# Minibinder design against the ribosome maturation factor RimM

A glutamine on a surface loop is the landmark of this site on RimM, a ribosome maturation factor from a Cytophagales bacterium. Aromatic side chains of the starting design, a helical minibinder of 67 residues, gather around it. The structures and binding effects described here all come from computation, and none has been observed experimentally.

Target sequence: MLKHPHYFQLGRISRTHGLQGELVAILDTDKPNLYSKLDSFFLEINQKLAPHFIQKISIRGSEARILLEGINNVEQAAKFKGVEIFLPLEKLPKPNKDEFYFHDLIGCQLVDADRGILGNVEDVIDASAQKLLFFHYQGKEVLLPLVSEFVTEIDTESKILKTSVPDGLLELYMEEPKQRDKNLEK

Starting design: MTRMEKIFLPFKFLYPEMSDSELFRYLARQFPEEAKEVPSEKEFFASIKEQIARNPKLKASLEAKKQ

Predicted starting complex, target first:
Amino acid sequence: MLKHPHYFQLGRISRTHGLQGELVAILDTDKPNLYSKLDSFFLEINQKLAPHFIQKISIRGSEARILLEGINNVEQAAKFKGVEIFLPLEKLPKPNKDEFYFHDLIGCQLVDADRGILGNVEDVIDASAQKLLFFHYQGKEVLLPLVSEFVTEIDTESKILKTSVPDGLLELYMEEPKQRDKNLEK
Amino acid sequence: MTRMEKIFLPFKFLYPEMSDSELFRYLARQFPEEAKEVPSEKEFFASIKEQIARNPKLKASLEAKKQ
Repeated sequence: MLKHPHYFQLGRISRTHGLQGELVAILDTDKPNLYSKLDSFFLEINQKLAPHFIQKISIRGSEARILLEGINNVEQAAKFKGVEIFLPLEKLPKPNKDEFYFHDLIGCQLVDADRGILGNVEDVIDASAQKLLFFHYQGKEVLLPLVSEFVTEIDTESKILKTSVPDGLLELYMEEPKQRDKNLEK
Repeated sequence: MTRMEKIFLPFKFLYPEMSDSELFRYLARQFPEEAKEVPSEKEFFASIKEQIARNPKLKASLEAKKQ
């Protein structure tokens, strides 16, 4: 049983570096350079993951030298020795970088495992760590994270995205306040 | 629902171990345009709680994720 089922361990903080709060992490990946522009990650503290923002990161081999926001001296940095580093599963390297561009998702039909056809992708909102599919479902705007938990298959050749959206989530978007809550259980 | 609420709710399913405050701050840095719609974190979290409470299936799905 995974302790953090939607995350993978990227590595571990091994030591501090210098007096200004830098950390050295050992990365558990055969492609460490894919993370050279990382702006945040999750740290396990007291068996709980919390996001931490990266001010500077540089990678050489399997070592990353990291300055976290808010960490300005070695005493603050030392508290992170031994702390494990996690990323959400959607940050795993894609098998082929030329497989598709996100604009190629526009126009793809969304087909949900439980609900059938949802609609077509109208836009992809591209944030630094997260991407959202924008579409209308039954006339209402939906912003769905482009992650493997929700988007289980991407086939840009046939223009089909298979989804698995949690029960209740899409139905919430269908509500007007106070006028539509009676329909949620049908 | 505001766009920030539409973003926040799906990510509660993805990151059930994060507090609402941690999750909001994480998402606000990534979606700053949408976060500008939120005048008060206190009001935002109250709205989220109300929407979950009015949705038994959603509430059950979120509680199952926290297990």

The glutamine is the target's Gln130. The binder's first helix lies beside it on a hydrophobic surface formed by the target's Leu132, Leu143, Pro145 and Phe150. The second helix reaches the target's Pro51, Phe53 and Ala129, and the last helix rests near the target's Asp167 and Leu172. All mutations are in the binder, and each trial starts from the best design so far.

Trial 1. The Ser47Asn variant seems, by prediction, to bind about as strongly as the starting design. Position 47 is in the fourth helix, where neither polar side chain makes a lasting contact with the target. The mutation is not kept.

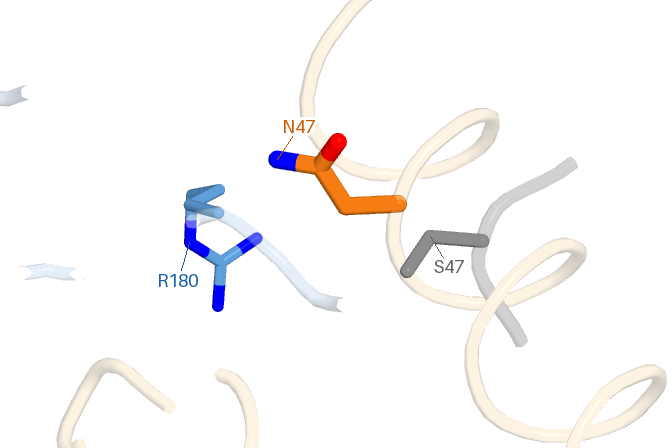
Ser47Asn with the target's Arg180, showing the old side chain in gray, the new one in orange and the target in blue. Only one of the repeated predictions is pictured each time, with dashes for its possible hydrogen bonds; the text follows the consensus of the predictions, so the two can differ.

Trial 2. Compared with the best design so far, the binder carrying Leu14Ala shows essentially no change in predicted affinity. In the first helix, leucine covers the target's Pro145, Val147, Glu149 and Phe150, while alanine only grazes the last three. A new salt bridge from the binder's Arg25 to the target's Glu69 may help offset the lost packing. Leu14 stays.

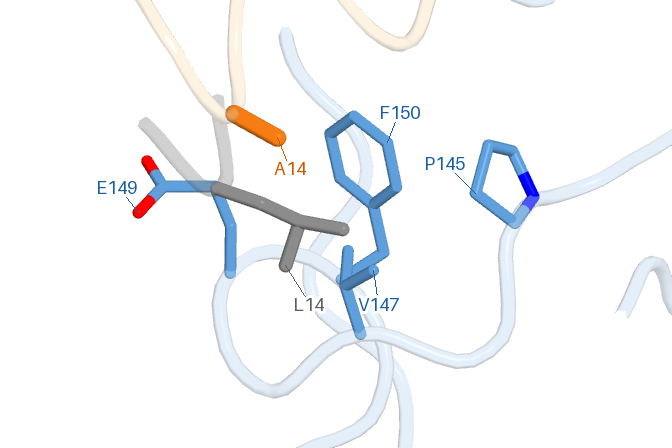
Leu14Ala with the target's Pro145, Val147, Glu149 and Phe150.

Trial 3. The binder bearing Arg3Met and Pro10Arg is predicted to engage the target far less tightly than the best design so far. In the first helix, Arg3 forms a salt bridge with the target's Glu141, and Pro10 nestles against the target's Pro145, Phe150 and Leu169. The variant cannot be placed reliably on the target. Losing the charge pair or forcing arginine into a hydrophobic hollow could each be responsible, and both mutations are dropped.

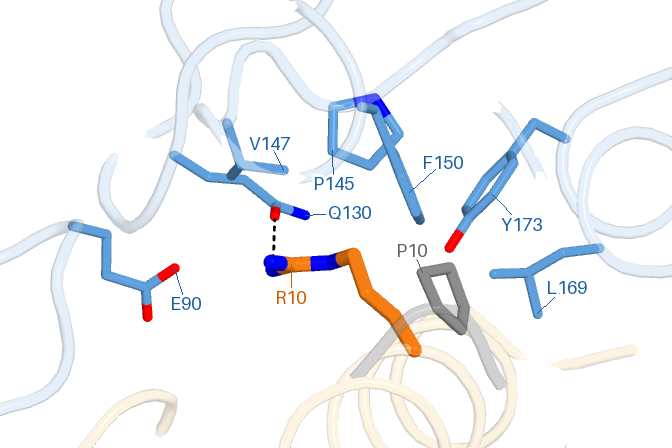
Pro10Arg with target residues including Pro145, Phe150 and Leu169.

Trial 4. Think of Phe31Trp with Gln51Ala as a neutral change for predicted binding. At loop position 31, tryptophan meets the target's Ala127, Gln130 and Leu132 just as phenylalanine does, suggesting room for a larger ring. Ala51, in the fourth helix, settles against the target's Leu172, which glutamine only brushes. Meanwhile, the binder's Gln30 loses its hydrogen bond to the target's Ala129 backbone. Neither mutation is kept.

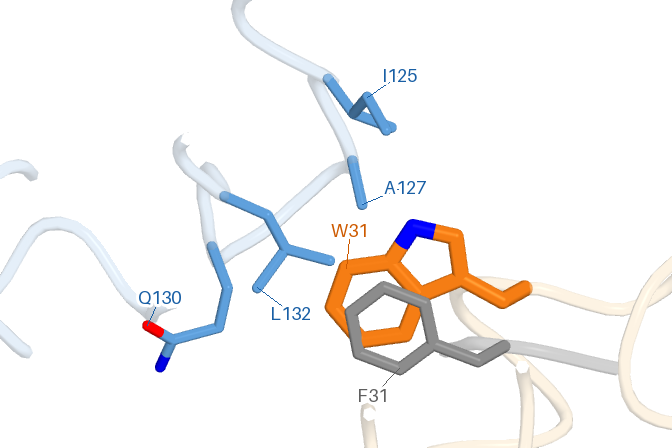
Phe31Trp with the target's Ile125, Ala127, Gln130 and Leu132.

Trial 5. It seems from the modelling that Ser21Glu binds about as strongly as the best design so far. This second-helix position has no steady partner on the target before or after, so the added charge probably has little to act on. Ser21 stays.

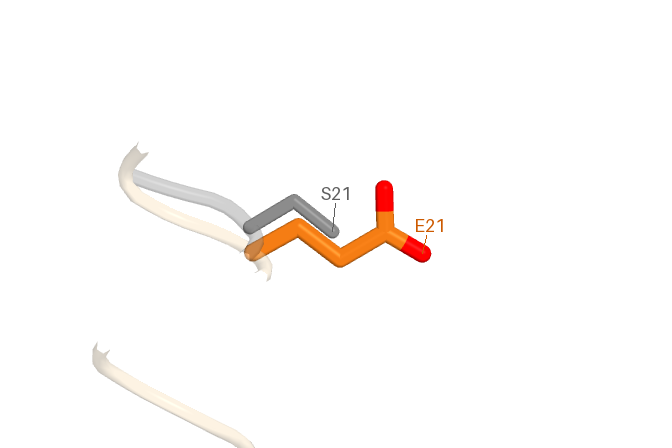
Ser21Glu, with no target residue near enough to be drawn.

Trial 6. Relative to the best design so far, the binder carrying Leu9Lys and Phe11Gly shows a large loss of predicted affinity. In the first helix, Leu9 touches the target's Leu172, and Phe11 lies against the target's Gln130, Leu132 and Pro145. No dependable binding arrangement emerges for the variant. Lysine brings charge to a hydrophobic contact, while glycine removes a ring and tends to loosen helices, so either could be at fault. Both are discarded.

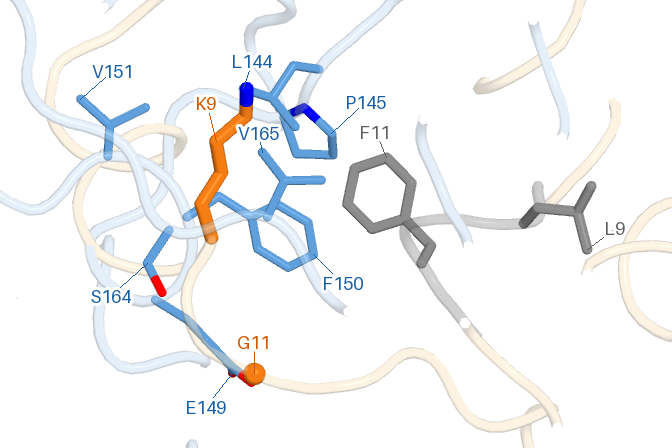
Leu9Lys and Phe11Gly laid onto the earlier design's pose, with target residues including Pro145, Glu149 and Phe150.

Trial 7. The binder bearing Lys57Leu is expected to engage the target about as tightly as the best design so far. Both side chains rest against the target's Asp167 from the last helix. The lysine forms no salt bridge there, which may be why its charge is dispensable. The mutation is not kept.

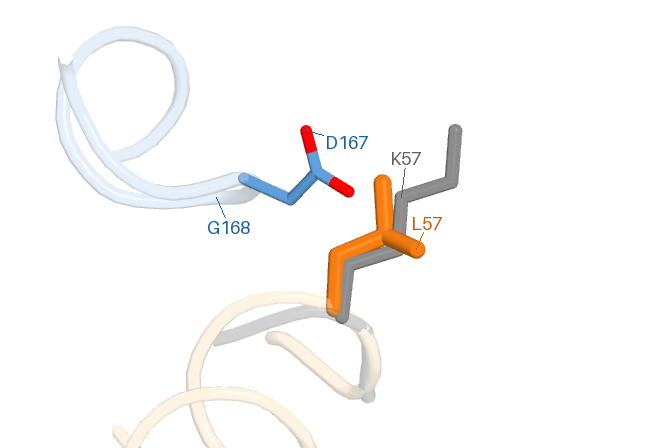
Lys57Leu with the target's Asp167 and Gly168, the old binder laid onto the new pose.

Trial 8. Think of Glu17Gln with Gln30Glu as an upgrade to predicted binding. Loop position 17 only skims the target's Lys48 and Leu49 with either residue. In the second helix, Gln30 hydrogen-bonds to the target's Ala129 backbone, whereas Glu30 lies along the loop from Ala127 to Gln130 and bonds to the backbone of Ser128, Ala129 and Gln130. A carboxylate suits a run of backbone NH groups, making Glu30 the likelier cause, though this trial does not isolate it. Both mutations are carried forward.

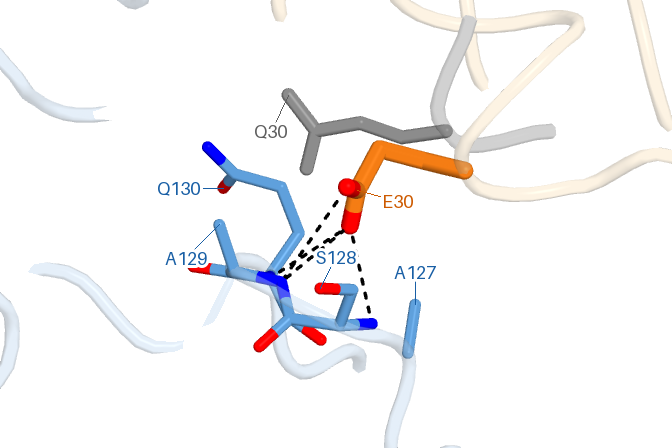
Gln30Glu with the target's Ala127, Ser128, Ala129 and Gln130.

Trial 9. The variant with Lys6Asp and Glu30Tyr seems, in the prediction, to bind far less strongly than the best design so far. In the first helix, Asp6 keeps lysine's contacts with the target's Tyr173 but loses the hydrogen bond to the backbone of the target's Glu141. The binder's Arg3 also loses its salt bridge to that glutamate, perhaps because of the added negative charge. Tyr30 gives up the loop backbone bonds for a hydrogen bond to the target's Asp39. The damage could come from either site, and both mutations are dropped.

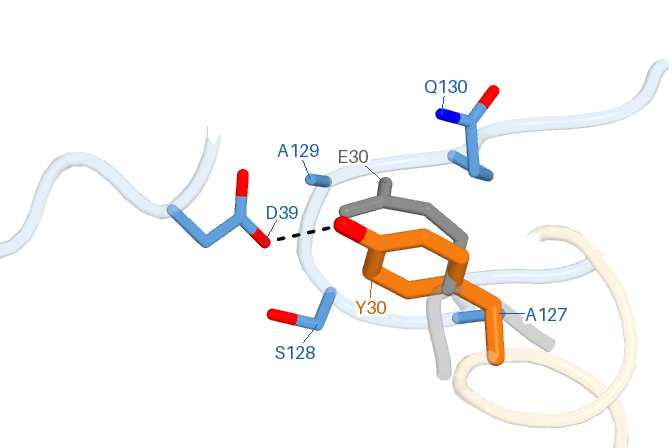
Glu30Tyr with the target's Asp39 and its loop from Ala127 to Gln130.

Trial 10. In comparison to the best design so far, the binder carrying Phe31Tyr shows a loss of predicted affinity. Tyrosine still meets the target's Ala127 and Leu132, but trades packing against Gln130 for a hydrogen bond to its backbone. The binder's Tyr26 and Glu30 also lose their packing against that glutamine. Since tryptophan appears tolerated here, the hydroxyl and its effect on neighbors are a likelier problem than bulk alone. Phe31 stays.

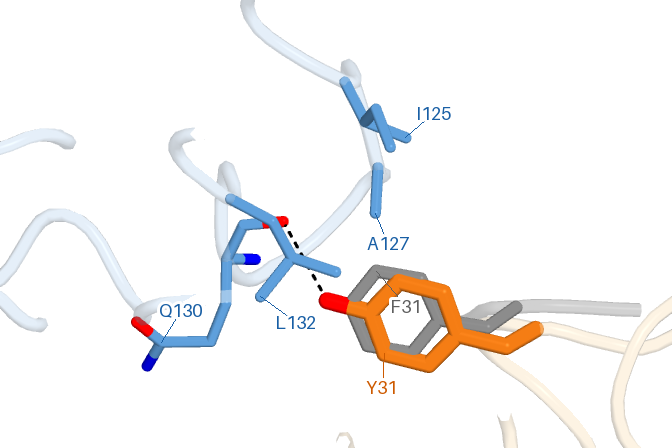
Phe31Tyr with the target's Ile125, Ala127, Gln130 and Leu132.

Trial 11. The binder bearing Phe13Leu and Glu30Arg is modelled as engaging the target less tightly than the best design so far. In the first helix, Leu13 retains the target's Pro166 and Leu169 but no longer reaches Phe150. Arg30 abandons the loop backbone for a salt bridge with the target's Asp39 and a hydrogen bond to its Ser40. Those new bonds apparently cannot cover the combined losses, and neither mutation is kept.

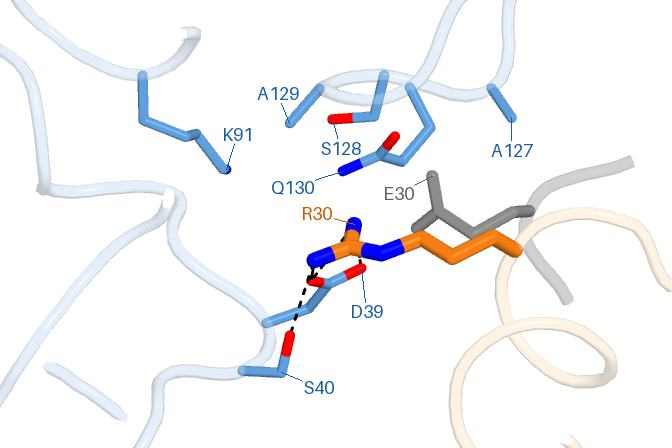
Glu30Arg with target residues including Asp39, Ser40 and the loop from Ala127 to Gln130.

Trial 12. Think of Gln17Glu with Arg29Ser as neutral for predicted binding. Position 17 remains in only faint contact with the target's Lys48. In the second helix, Ser29 loses arginine's salt bridge to the target's Glu69 and most of its contact with Phe53, so these appear to contribute little. The lack of a penalty for restoring Glu17 also points to Glu30 as the source of the gain in trial 8. Neither mutation is kept.

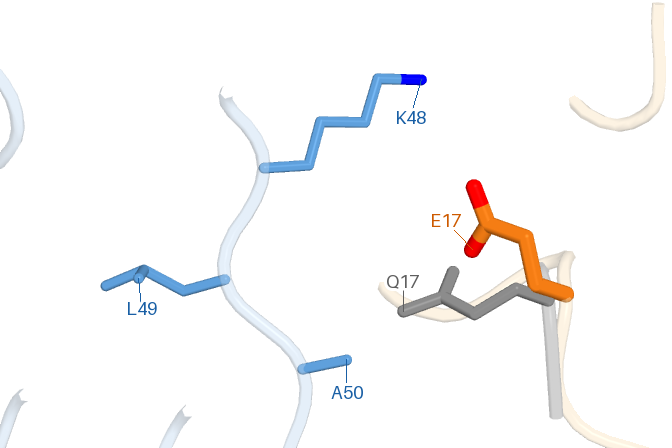
Gln17Glu with the target's Lys48, Leu49 and Ala50.

Trial 13. It seems from the prediction that the Phe13Tyr variant binds more strongly than the best design so far. The ring still lies against the target's Phe150 and Pro166, while the contact with Leu169 drops away in this model. No new hydrogen bond appears, so the contacts leave the gain unexplained. Tyr13 is carried forward.

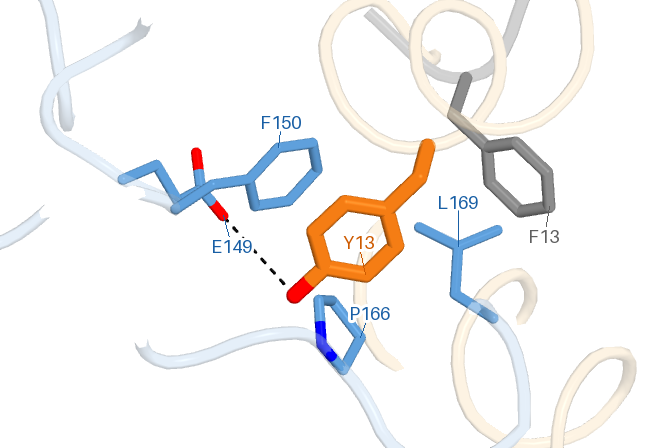
Phe13Tyr with the target's Glu149, Phe150, Pro166 and Leu169.

Trial 14. Compared with the best design so far, the binder carrying Leu9Phe and Phe11Tyr shows a gain in predicted affinity. Phe9 offers a broader hydrophobic face to the target's Leu172. Tyr11 preserves the packing against the target's Gln130, Leu132 and Pro145 and adds a hydrogen bond to Gln130. Unlike the hydroxyl at position 31, this one finds a partner without displacing the ring's contacts. Either mutation could supply the gain, and both are carried forward.

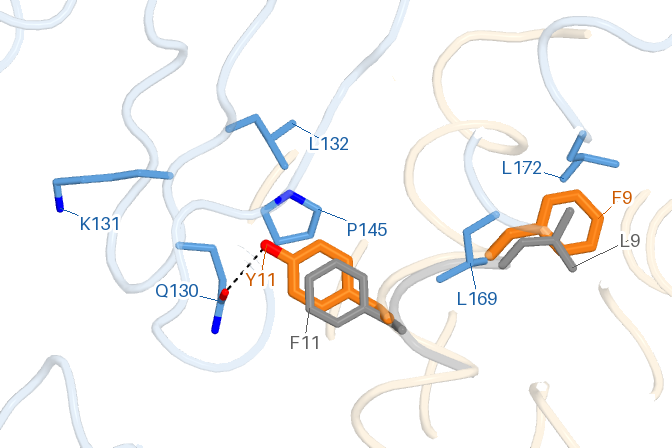
Leu9Phe and Phe11Tyr with target residues including Gln130, Leu132, Pro145 and Leu172.

Trial 15. The binder bearing Gln17Glu alone is predicted to engage the target about as tightly as the best design so far. Gln17 now lies along the target's Lys48, Leu49 and Ala50, with a hydrogen bond to the Leu49 backbone. Glu17 contacts only Lys48, bonding to it through the binder's own backbone. The two arrangements appear roughly interchangeable, and Gln17 stays.

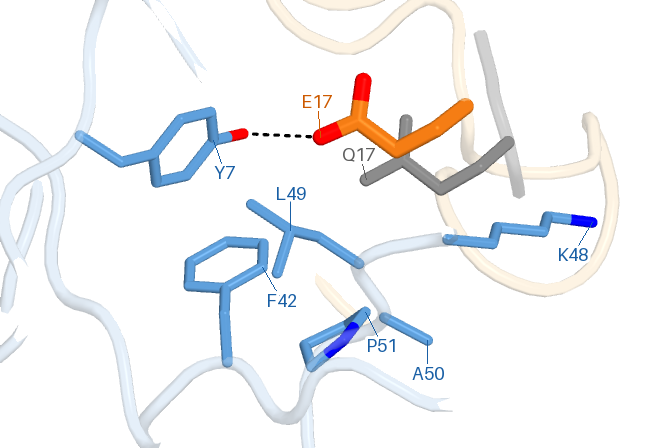
Gln17Glu with target residues including Lys48, Leu49 and Ala50.

Trial 16. Think of Tyr26Ile with Arg29His as a downgrade to predicted binding. In the second helix, Tyr26 spans the target's Pro51, Phe53 and Gln130 and hydrogen-bonds to the glutamine, whereas isoleucine merely grazes the target's Glu90. His29 loses arginine's contacts with the target's Phe53 and Glu69. Because serine appears tolerated at position 29, the missing tyrosine is the likelier cause. Both mutations are dropped.

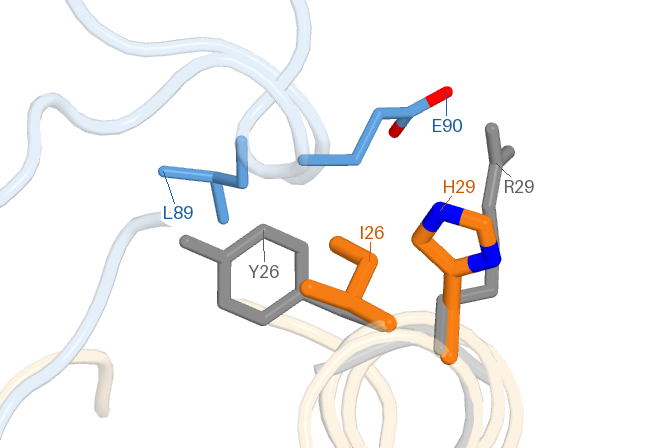
Tyr26Ile and Arg29His with the target's Leu89 and Glu90, the old binder laid onto the new pose.

Trial 17. The variant with Tyr11Pro and Leu14Trp seems, by computation, to bind far less strongly than the best design so far. Its position on the target is too uncertain to assign contacts. Proline removes the ring and hydroxyl that meet the target's Gln130 and may distort the first helix. Tryptophan may also be too large for leucine's place against the target's Pro145 and Phe150. Neither is kept.

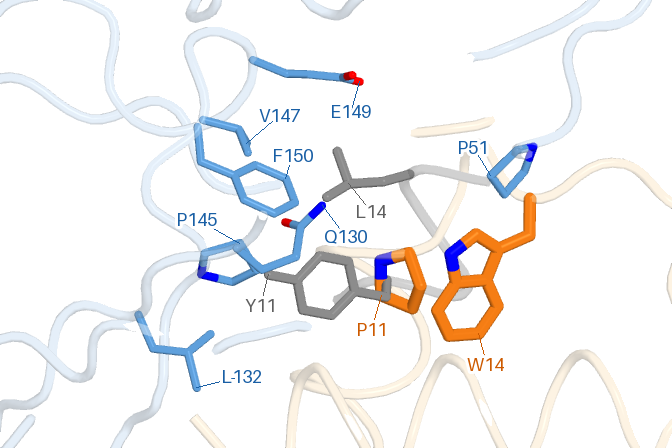
Tyr11Pro and Leu14Trp laid onto the earlier design's pose, with target residues including Gln130, Leu132, Pro145 and Phe150.

The best design overall comes from trial 14 and carries Leu9Phe, Phe11Tyr, Phe13Tyr, Glu17Gln and Gln30Glu. It is predicted to bind far more strongly than the starting design, with a confidently modelled interface.

Final design: MTRMEKIFFPYKYLYPQMSDSELFRYLAREFPEEAKEVPSEKEFFASIKEQIARNPKLKASLEAKKQ

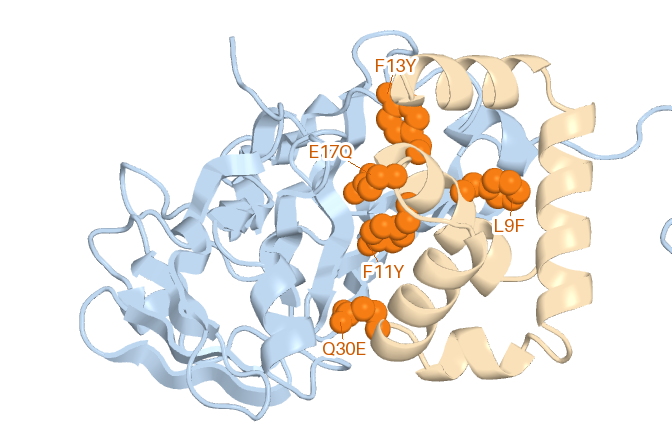
The final complex, with the target in pale blue, the binder in pale orange and the side chains that differ from the start as orange spheres.

The predictions favor a binder whose first helix covers the target's hydrophobic surface. That means a hydrophobic side chain at position 9 against Leu172, a compact proline at 10 against Pro145 and Phe150, and tyrosine at 13 against Phe150 and Pro166. Around the target's Gln130, they favor hydrogen-bonding tyrosines at binder positions 11 and 26, phenylalanine at 31, and glutamate at 30 to grip the loop backbone despite the like charge of the target's nearby Asp39. The best design also keeps positive residues at 3 and 6 facing the target's Glu141.

Binder positions 17, 21, 29, 47 and 57 appear tolerant of change, and position 14 accepts alanine. The predictions argue against tyrosine at 31. With less certainty, since these mutations come in pairs, they also argue against charge at 9 or 10, glycine or proline at 11, tryptophan at 14, and losing the positive charges at 3 and 6, the rings at 13 and 26 or the glutamate at 30.